Mutating a nanobody against TsaE

The target was the bacterial tRNA threonylcarbamoyladenosine biosynthesis protein TsaE.

Target sequence: MMFSVVTSAPEQTWRVGEMLGKRLGAGDTLCLYGDLGAGKTSFSYGVALGLEVKERYITSPTFTFVNEYEGRVPFYHIDLYRLKGAEELESIGFEEYPGSDGVTVIEWAERAEDALPEERLSVYLTYVNENSREIGFLGEGDRYRKLIEELKQELKKAAG

Starting nanobody, numbered sequentially along the chain: QVQLVESGGGLVQAGGSLRLSCAASGFTFDPSVFHWYRQAPGKEREWVAAIFRRQPVTHYADSVKGRFTISRDNAKNTVYLQMNSLKPEDTAVYYCNVEYLVAGVGEIDYWGQGTQVTVSS

Here is the predicted structure of the unmutated complex.
Amino acid sequence: MMFSVVTSAPEQTWRVGEMLGKRLGAGDTLCLYGDLGAGKTSFSYGVALGLEVKERYITSPTFTFVNEYEGRVPFYHIDLYRLKGAEELESIGFEEYPGSDGVTVIEWAERAEDALPEERLSVYLTYVNENSREIGFLGEGDRYRKLIEELKQELKKAAG
Amino acid sequence: QVQLVESGGGLVQAGGSLRLSCAASGFTFDPSVFHWYRQAPGKEREWVAAIFRRQPVTHYADSVKGRFTISRDNAKNTVYLQMNSLKPEDTAVYYCNVEYLVAGVGEIDYWGQGTQVTVSS
């Protein structure tokens, strides 16, 4: 299952993330892809809002690799931008997060492609212009195919 | 007027190859995702493959994975489906589809007229 949505403001980008976050639950894994400035931070912020994360500010854990938050379920925010290799991935306990008791969101997921679960939600963020982004969704596995179909239907209703 | 025009279908022996093309024109917004679908006689339309316009990401139905390759030429607004190792069960009308959402506006969903692929045993 694969579709995209074009947004024309940062607020629309994090609202799409919020709609998705409201549908996430324990064990769900999101893999975010996209260049710097593509909207990954805005999208992750939206996901945190939809999970009802208690902290007011969510930042990408570029230096710490993992930030842990509490929402409706635990929220594990991972940023692999600075990942050097497989040994560093193991040292941060990466394998403990996907499929766990919370929602795992992984920025720069291509840095750990061989360690990602086969069933996951991939989110592709693309810069279109100063005000516009494209958010592409690819659901792998029955859970994620159904999830993004539901998100697509909700986005269609919100446009109407 | 938005148009999607498929071409390249035909009759081919099992084990053979065909390359389908989908030429797109008349869009107000650049198409974000191209899909190939197919429909065999008496069956429901099934999804085959998809490609993003702006990301090097492709995805395939399990039934065609490893045999079919979707690709694009953005300068020509054209998407291709290279079909190798064709089987009689690949016989269908193949449709090009553009589908995406514009936040605050709605769904963009256009279909071509289709091209027939017939694989003889």
């Amino acid at each position: 299952m694969m579709f995209s949505v074009v947004t024309s403001a940062p607020e629309q980008t994090w609202r799409v993330g919020e709609m998705l976050g409201k549908r996430l639950g324990a064990g769900d894994t999101l893999c975010l892809y996209g260049d710097l400035g593509a909207g990954k931070t805005s999208f992750s912020y939206g996901v945190a809002l939809g999970l009802e994360v208690k902290e007011r500010y969510i930042t990408s854990p570029t230096f710490t690799f993992v930030n842990e938050y509490e929402g409706r379920v635990p929220f594990y925010h991972i940023d692999l931008y600075r990942l050097k290799g497989a040994e560093e991935l193991e040292s941060i306990g990466f394998e403990e997060y996907p499929g766990s008791d919370g929602v795992t969101v992984i920025e720069w997921a291509e840095r750990a492609e061989d360690a990602l679960p086969e069933e996951r939600l991939s989110v592709y963020l693309t810069y279109v212009n100063e005000n516009s982004r494209e958010i592409g969704f690819l659901g792998e596995g029955d859970r994620y195919r159904k999830l993004i179909e539901e998100l697509k239907q909700e986005l269609k209703k919100a446009a109407g | 007027q938005v148009q999607l025009v498929e071409s390249g279908g035909g009759l081919v022996q099992a084990g053979g190859s065909l390359r389908l093309s989908c030429a797109a024109s008349g869009f107000t917004f650049d198409p974000s995702v191209f899909h190939w679908y197919r429909q065999a006689p008496g069956k429901e339309r099934e999804w085959v493959a998809a490609i993003f316009r702006r990301q090097p990401v492709t995805h395939y139905a399990d039934s065609v994975k490893g045999r079919f390759t979707i690709s694009r030429d953005n300068a020509k607004n054209t998407v291709y489906l290279q079909m190798n190792s064709l089987k009689p069960e690949d016989t269908a009308v193949y449709y090009c589809n553009v589908e995406y959402l514009v936040a605050g506006v709605g769904e963009i969903d256009y279909w071509g007229q289709g091209t027939q692929v017939t694989v003889s045993s």

Every statement about binding was inferred from computed structures, and neither structures nor outcomes were measured.

1. The first mutant had tyrosine in place of Phe52 in CDR2 and tryptophan in place of Gly104 in CDR3. Predicted binding was essentially unchanged, so the starting design remained the running best. Tyr52 lay against target Met2, Tyr124 and Gly136, as phenylalanine had. Trp104 reached new target surface, including Arg15, Val16 and Met19, but losses elsewhere, such as the hydrogen bond from binder Gln55 to target Thr126, may have offset this.

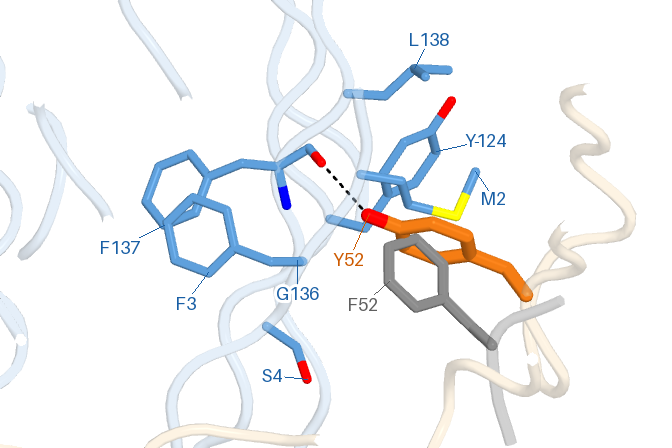
Tyrosine in place of Phe52 near target Met2, Tyr124 and Gly136, with the old side chain gray, the new one orange and target residues blue. The close-ups each come from a single predicted structure, whose polar contacts are dashed; the text counts only contacts that most of the models share.

2. Asparagine in place of Ser32 in CDR1, together with tyrosine in place of Phe52, was predicted to bind more weakly and was dropped. Position 32 switched its hydrogen bond from target Glu134 to Thr126, the ring at 52 left target Tyr124 and Gly136, and binder Arg54 lost its salt bridge to target Glu134. Tyrosine had been tolerated before, which cast suspicion on asparagine or the pairing.

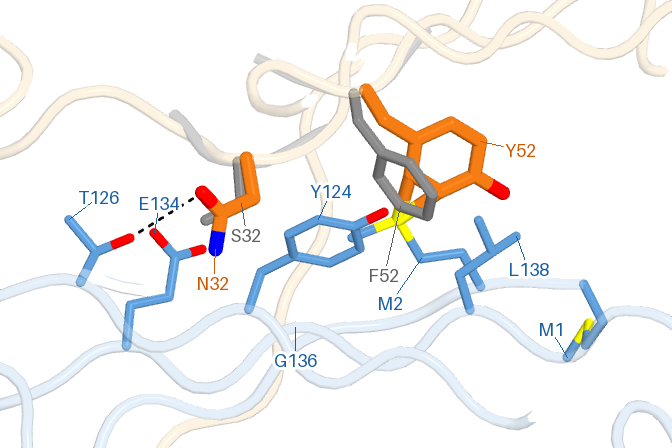
Asparagine in place of Ser32 and tyrosine in place of Phe52 near target Met2, Thr126 and Glu134, with the old binder overlaid on the new pose.

3. With glutamate in place of Ile51 in CDR2 and valine in place of Gly106 in CDR3, the modelled interface deteriorated, and neither mutation was kept. Before and after, these positions only grazed target Met2 and Ala159, respectively. Binder Ala103 lost contact with target Gln12, but the contacts offered little explanation.

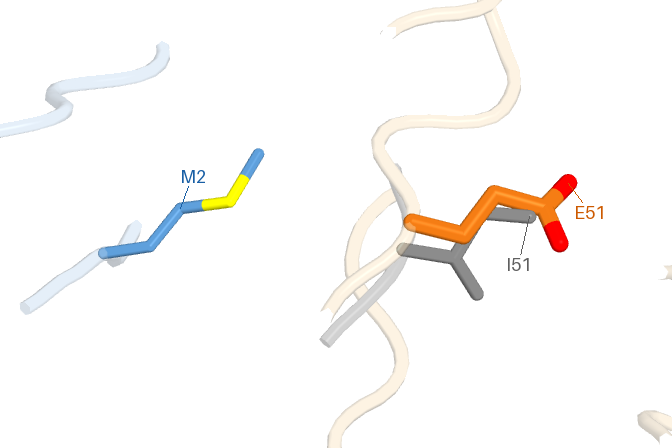
Glutamate in place of Ile51, beside target Met2.

4. Threonine in place of Ser32 was expected to enhance affinity and became the running best. Serine had hydrogen-bonded to target Glu134; threonine rested against that residue and bonded to target Ser4 instead. Binder His35 also gained contact with target Met2. The added methyl group plausibly let one small side chain engage neighboring target strands together.

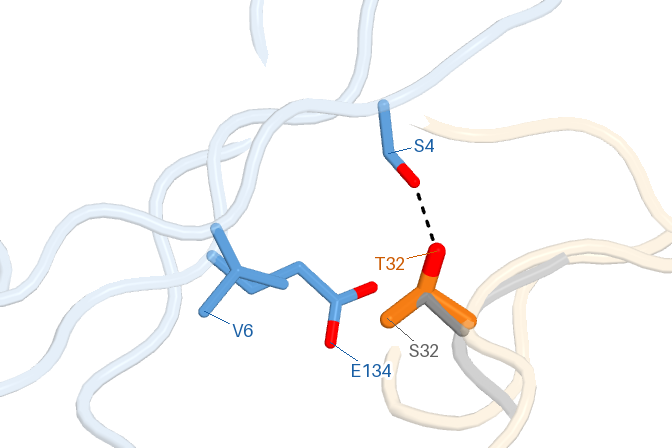
Threonine in place of Ser32, with target Ser4, Val6 and Glu134.

5. Leucine in place of Ala50 in CDR2 and aspartate in place of Glu107 in CDR3 were together strongly disfavored by the calculation and discarded. Position 50 still met target Met2, and position 107 kept its salt bridge to target Lys156. However, the links from binder Thr32 to target Ser4 and from binder Arg54 to target Glu134 broke. Either the bulkier leucine or the shorter acid may have shifted the binder.

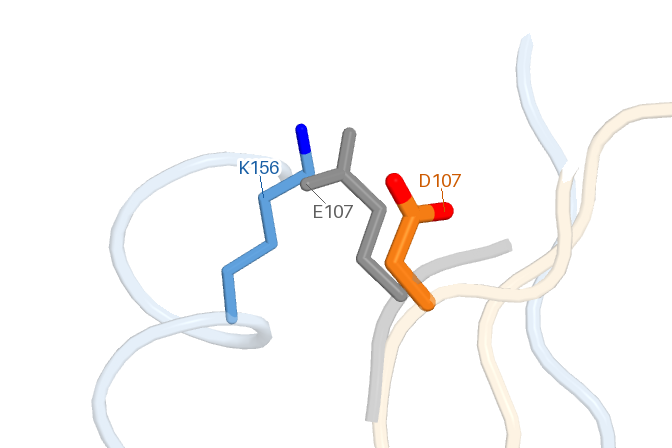
Aspartate in place of Glu107, beside target Lys156.

6. Threonine in place of Ala103 in CDR3 made no clear difference to predicted affinity, so alanine stayed. Threonine preserved the backbone pairing with target Val6 and added hydrogen bonds to target Val6, Ser8 and Gln12. Such bonds may have done little more than replace those made with water.

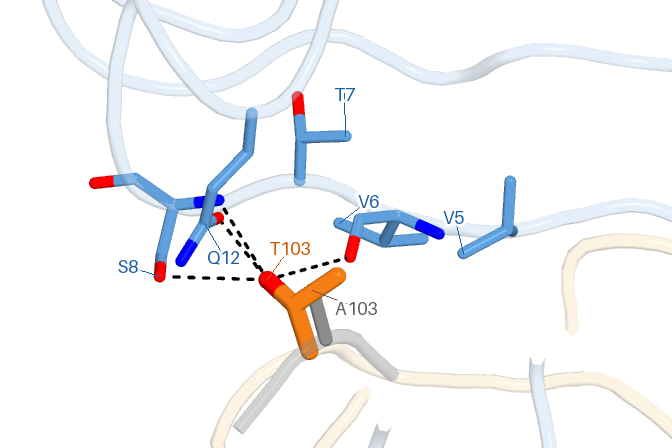
Threonine in place of Ala103, near target Val6, Ser8 and Gln12.

7. A mutant with valine in place of Thr32 and glycine in place of Phe52 was far less likely to bind, by the model, and was set aside. It could not be placed reliably on the target, so its contacts were unknown. It lacked both the hydroxyl that had bonded to target Ser4 and the ring that had covered target Met2, Tyr124 and Gly136; either loss could have mattered.

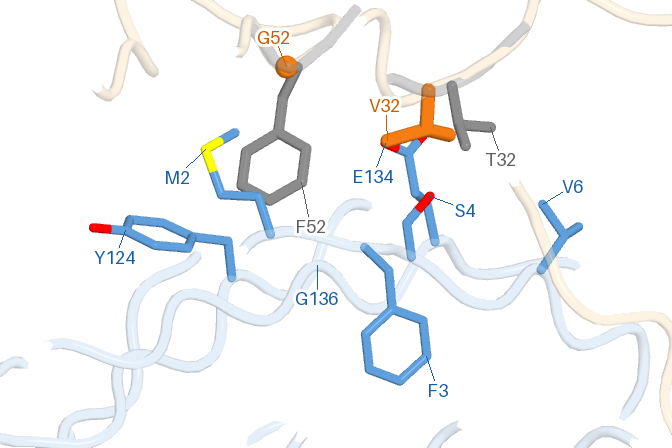
Valine in place of Thr32 and glycine in place of Phe52, overlaid on the earlier design's pose near target Met2, Ser4 and Tyr124.

8. Tyrosine in place of Glu107 improved the modelled interface and joined Thr32 in the running best. The salt bridge to target Lys156 gave way to a ring lying against target Phe3, Lys152 and Lys156, while binder Leu101 withdrew from target Phe3 and Lys156. Lysines have long hydrocarbon stems, and this patch between strand and helix apparently suited an aromatic ring better than an opposite charge.

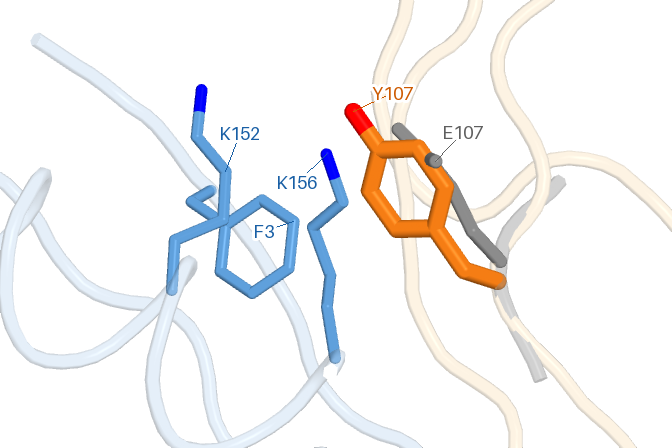
Tyrosine in place of Glu107, with target Phe3, Lys152 and Lys156.

9. Leucine in place of Phe52 was expected to reduce affinity sharply and was not retained. It still reached target Met2 and Tyr124, but no longer Gly136 and Phe137. Hydrophobicity alone therefore seemed insufficient: a broad, flat ring probably fitted better over the space that the target's glycine left on the sheet.

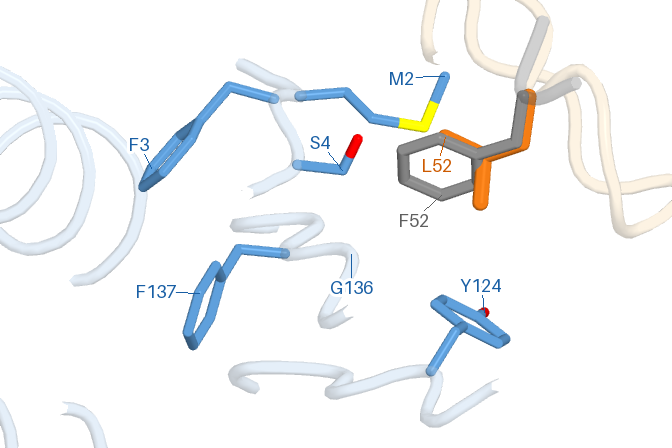
Leucine in place of Phe52, near target Met2, Tyr124, Gly136 and Phe137.

10. Phenylalanine in place of Gln55 in CDR2, with arginine in place of Val105 in CDR3, left predicted binding about level, and the running best stood. Phe55 spread across target Tyr124, Leu125, Thr126, Glu134 and Gly136 but gave up glutamine's hydrogen bond to Thr126, perhaps an even trade. Arg105 merely brushed target Ala159, where valine had made no lasting contact.

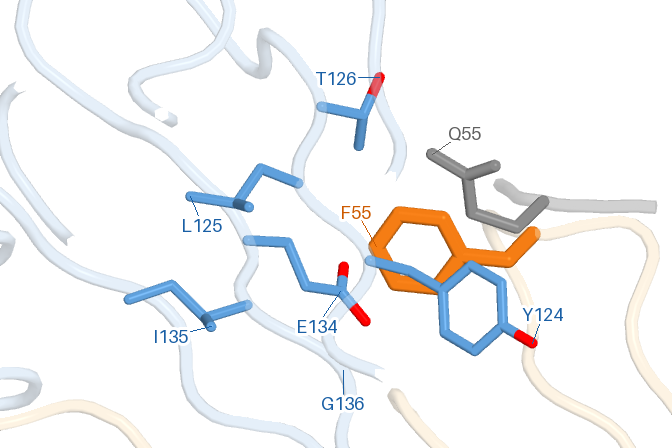
Phenylalanine in place of Gln55, near target Tyr124, Thr126 and Glu134.

11. With glycine in place of Arg54 in CDR2 and phenylalanine in place of Leu101 in CDR3, the nanobody was predicted to bind more tightly, and both mutations were carried forward. Position 54 exchanged its salt bridge with target Glu134 for a backbone hydrogen bond. Phe101 kept leucine's backbone pairing with target Ser4 and Val6 and its contacts with Val5 and Leu155, while binder Tyr107 now reached target Leu155 too. The larger ring may have filled the space better, though this mutant alone could not apportion credit.

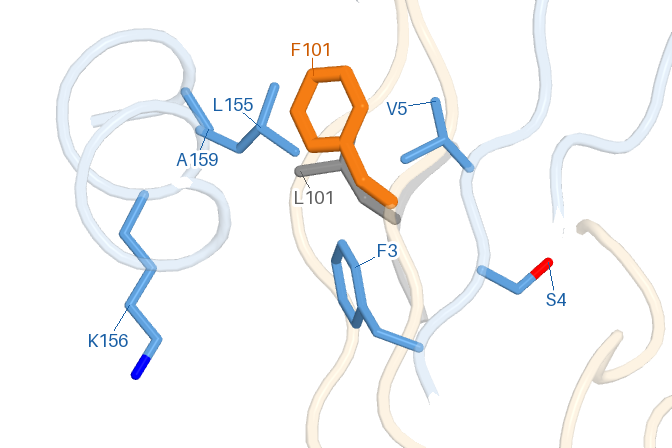
Phenylalanine in place of Leu101, near target Ser4, Val5 and Leu155.

12. Tyrosine in place of Phe101 was neither favored nor disfavored by the calculation, and phenylalanine stayed. The backbone pairing and the contacts with target Val5 and Leu155 persisted, suggesting that the site accommodated the hydroxyl without making use of it.

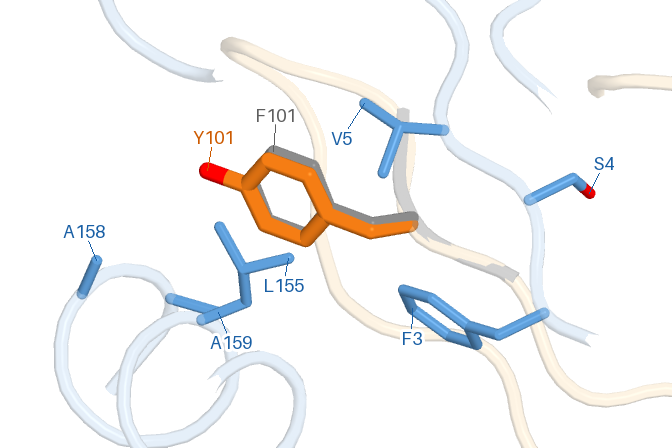
Tyrosine in place of Phe101, near target Val5 and Leu155.

13. With aspartate in place of Gly106, the modelled interface deteriorated severely, so glycine was retained. Either residue only skimmed target Ala159, but the surrounding loop changed: binder Glu99 and Tyr107 lost target Phe3, and binder Val102 lost target Val6. The loop may need glycine's conformational freedom, an idea also consistent with the valine in mutant 3.

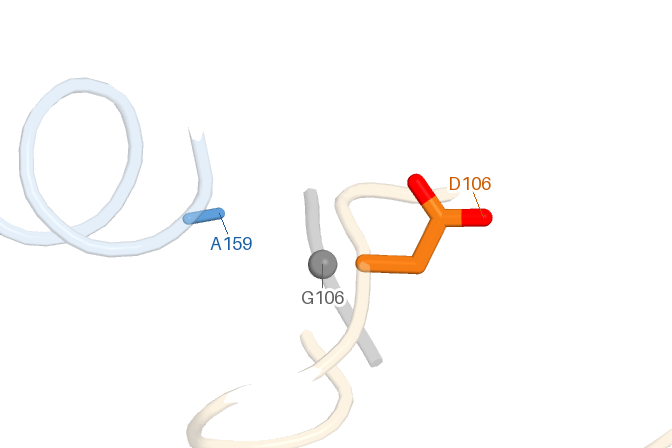
Aspartate in place of Gly106, beside target Ala159.

14. Leucine in place of Phe101 gave a mutant predicted to bind much more weakly, and it was rejected. Leucine still touched target Val5 and Leu155, but its backbone bond to target Ser4 was missing, as was the bond from binder Gly54 to target Glu134. Because Gly54 remained, this reversal isolated position 101 and suggested that the ring had driven the gain in mutant 11.

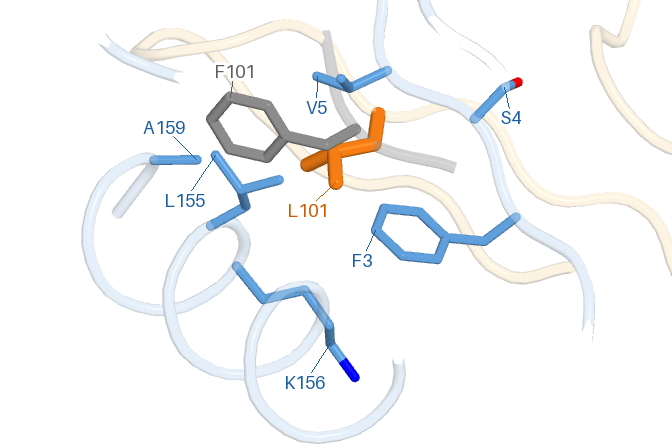
Leucine in place of Phe101, near target Phe3, Ser4, Val5 and Leu155.

15. Proline in place of Tyr107 was heavily disfavored by the calculation, and tyrosine stayed. Proline held no stable contact with the target, abandoning its Phe3, Lys152, Leu155 and Lys156. The loss of aromatic surface was a likely cause, and proline's constrained backbone may also have distorted CDR3.

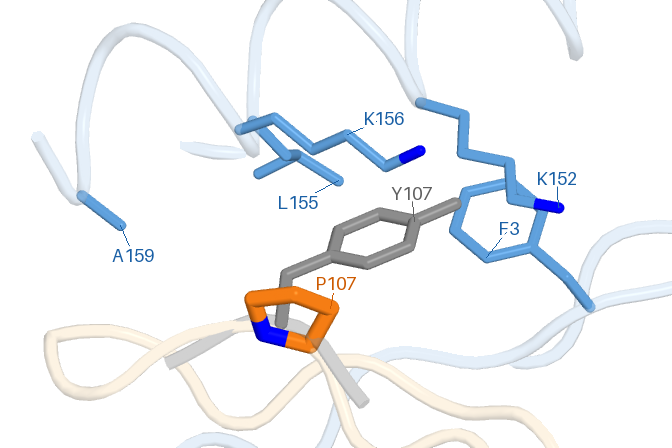
Proline in place of Tyr107, with target Phe3, Lys152, Leu155 and Lys156.

16. Proline in place of Phe101 made binding much less likely, by the model, and was not adopted. No trustworthy arrangement of the complex emerged. Proline lacks an amide hydrogen, so it probably disrupted the backbone pairing with target Ser4 and Val6, besides removing the aromatic ring.

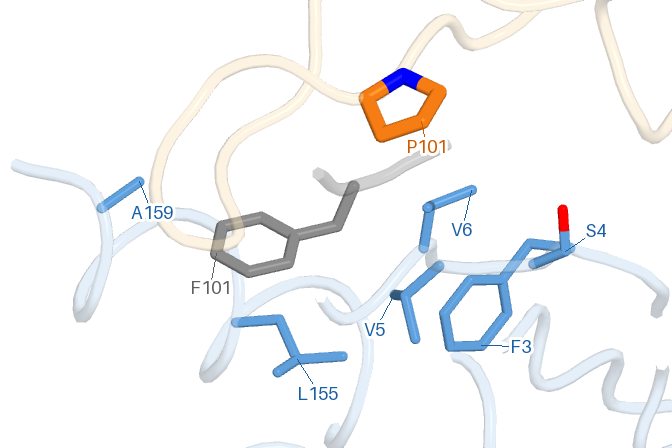
Proline in place of Phe101, with target Ser4, Val5, Val6 and Leu155.

17. Threonine in place of Phe52, combined with glycine in place of Ala103, was expected to reduce affinity greatly, leaving the running best unchanged. Thr52 touched only target Met2, losing Tyr124, Gly136 and Phe137, whereas Gly103 kept the backbone bond to target Val6. Mutant 9 pointed to the missing ring as the likelier cause, although a looser CDR3 could have contributed.

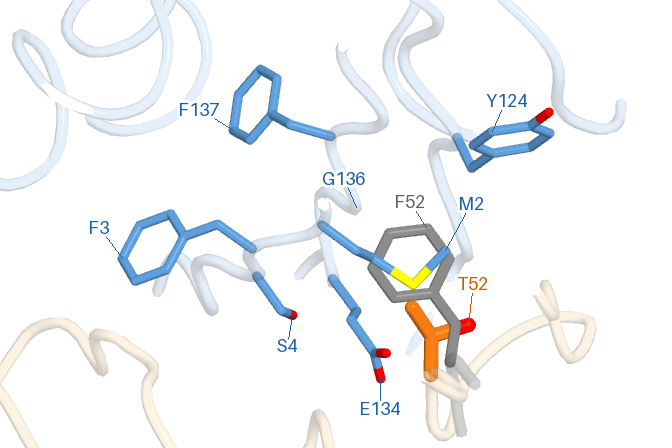
Threonine in place of Phe52, near target Met2, Tyr124, Gly136 and Phe137.

18. Given isoleucine in place of Phe101, the nanobody was predicted to bind far more weakly, and the mutation was dropped. Isoleucine kept the backbone pairing and even added contacts with target Phe3, Lys152 and Lys156. Yet binder Glu99 and Tyr107 lost target Phe3, and binder Val102 lost target Val6. The branched side chain seemed to settle in at its neighbors' expense.

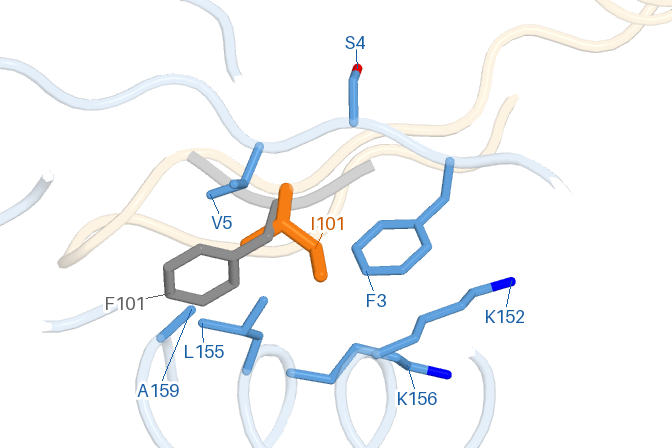
Isoleucine in place of Phe101, near target Phe3, Val5, Lys152, Leu155 and Lys156.

The overall best design was mutant 11, predicted to bind far more tightly than the start, with a confidently modelled interface. It carried threonine in place of Ser32, glycine in place of Arg54, phenylalanine in place of Leu101 and tyrosine in place of Glu107.

Final sequence: QVQLVESGGGLVQAGGSLRLSCAASGFTFDPTVFHWYRQAPGKEREWVAAIFRGQPVTHYADSVKGRFTISRDNAKNTVYLQMNSLKPEDTAVYYCNVEYFVAGVGYIDYWGQGTQVTVSS

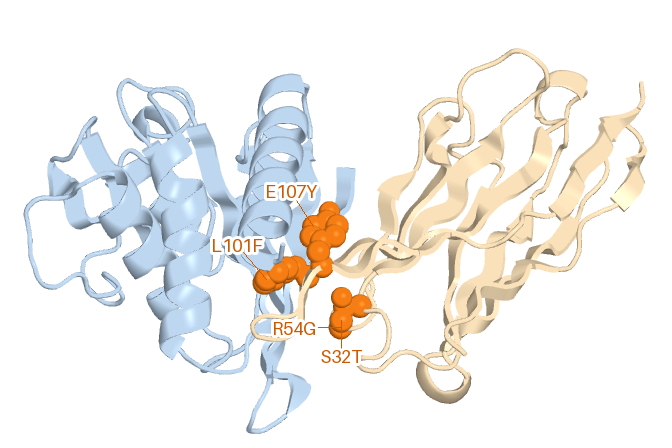
The whole final complex, with the target pale blue, the binder pale orange and side chains that differ from the start as orange spheres.

Against TsaE, the predictions favored a CDR3 whose backbone at 101 and 103 paired with the target strand at Ser4 and Val6, supported by aromatic side chains. These were phenylalanine or tyrosine at 101 against target Val5 and Leu155, tyrosine at 107 against target Phe3, Lys152, Leu155 and Lys156, and, in CDR2, phenylalanine at 52 over target Met2, Tyr124, Gly136 and Phe137. They also favored threonine at binder position 32, bonded to target Ser4, and glycine at binder position 106. The salt bridges from binder positions 54 and 107 were dispensable given suitable replacements, while the one from binder Glu99 to target Lys152 persisted untested.

The predictions disfavored the non-aromatic residues tried at binder positions 52 and 101, proline at 101 or 107, and aspartate at 106. Extra hydrogen bonds at 103 brought no predicted benefit, and neither did the paired mutations that added bulk at 55, 104 or 105.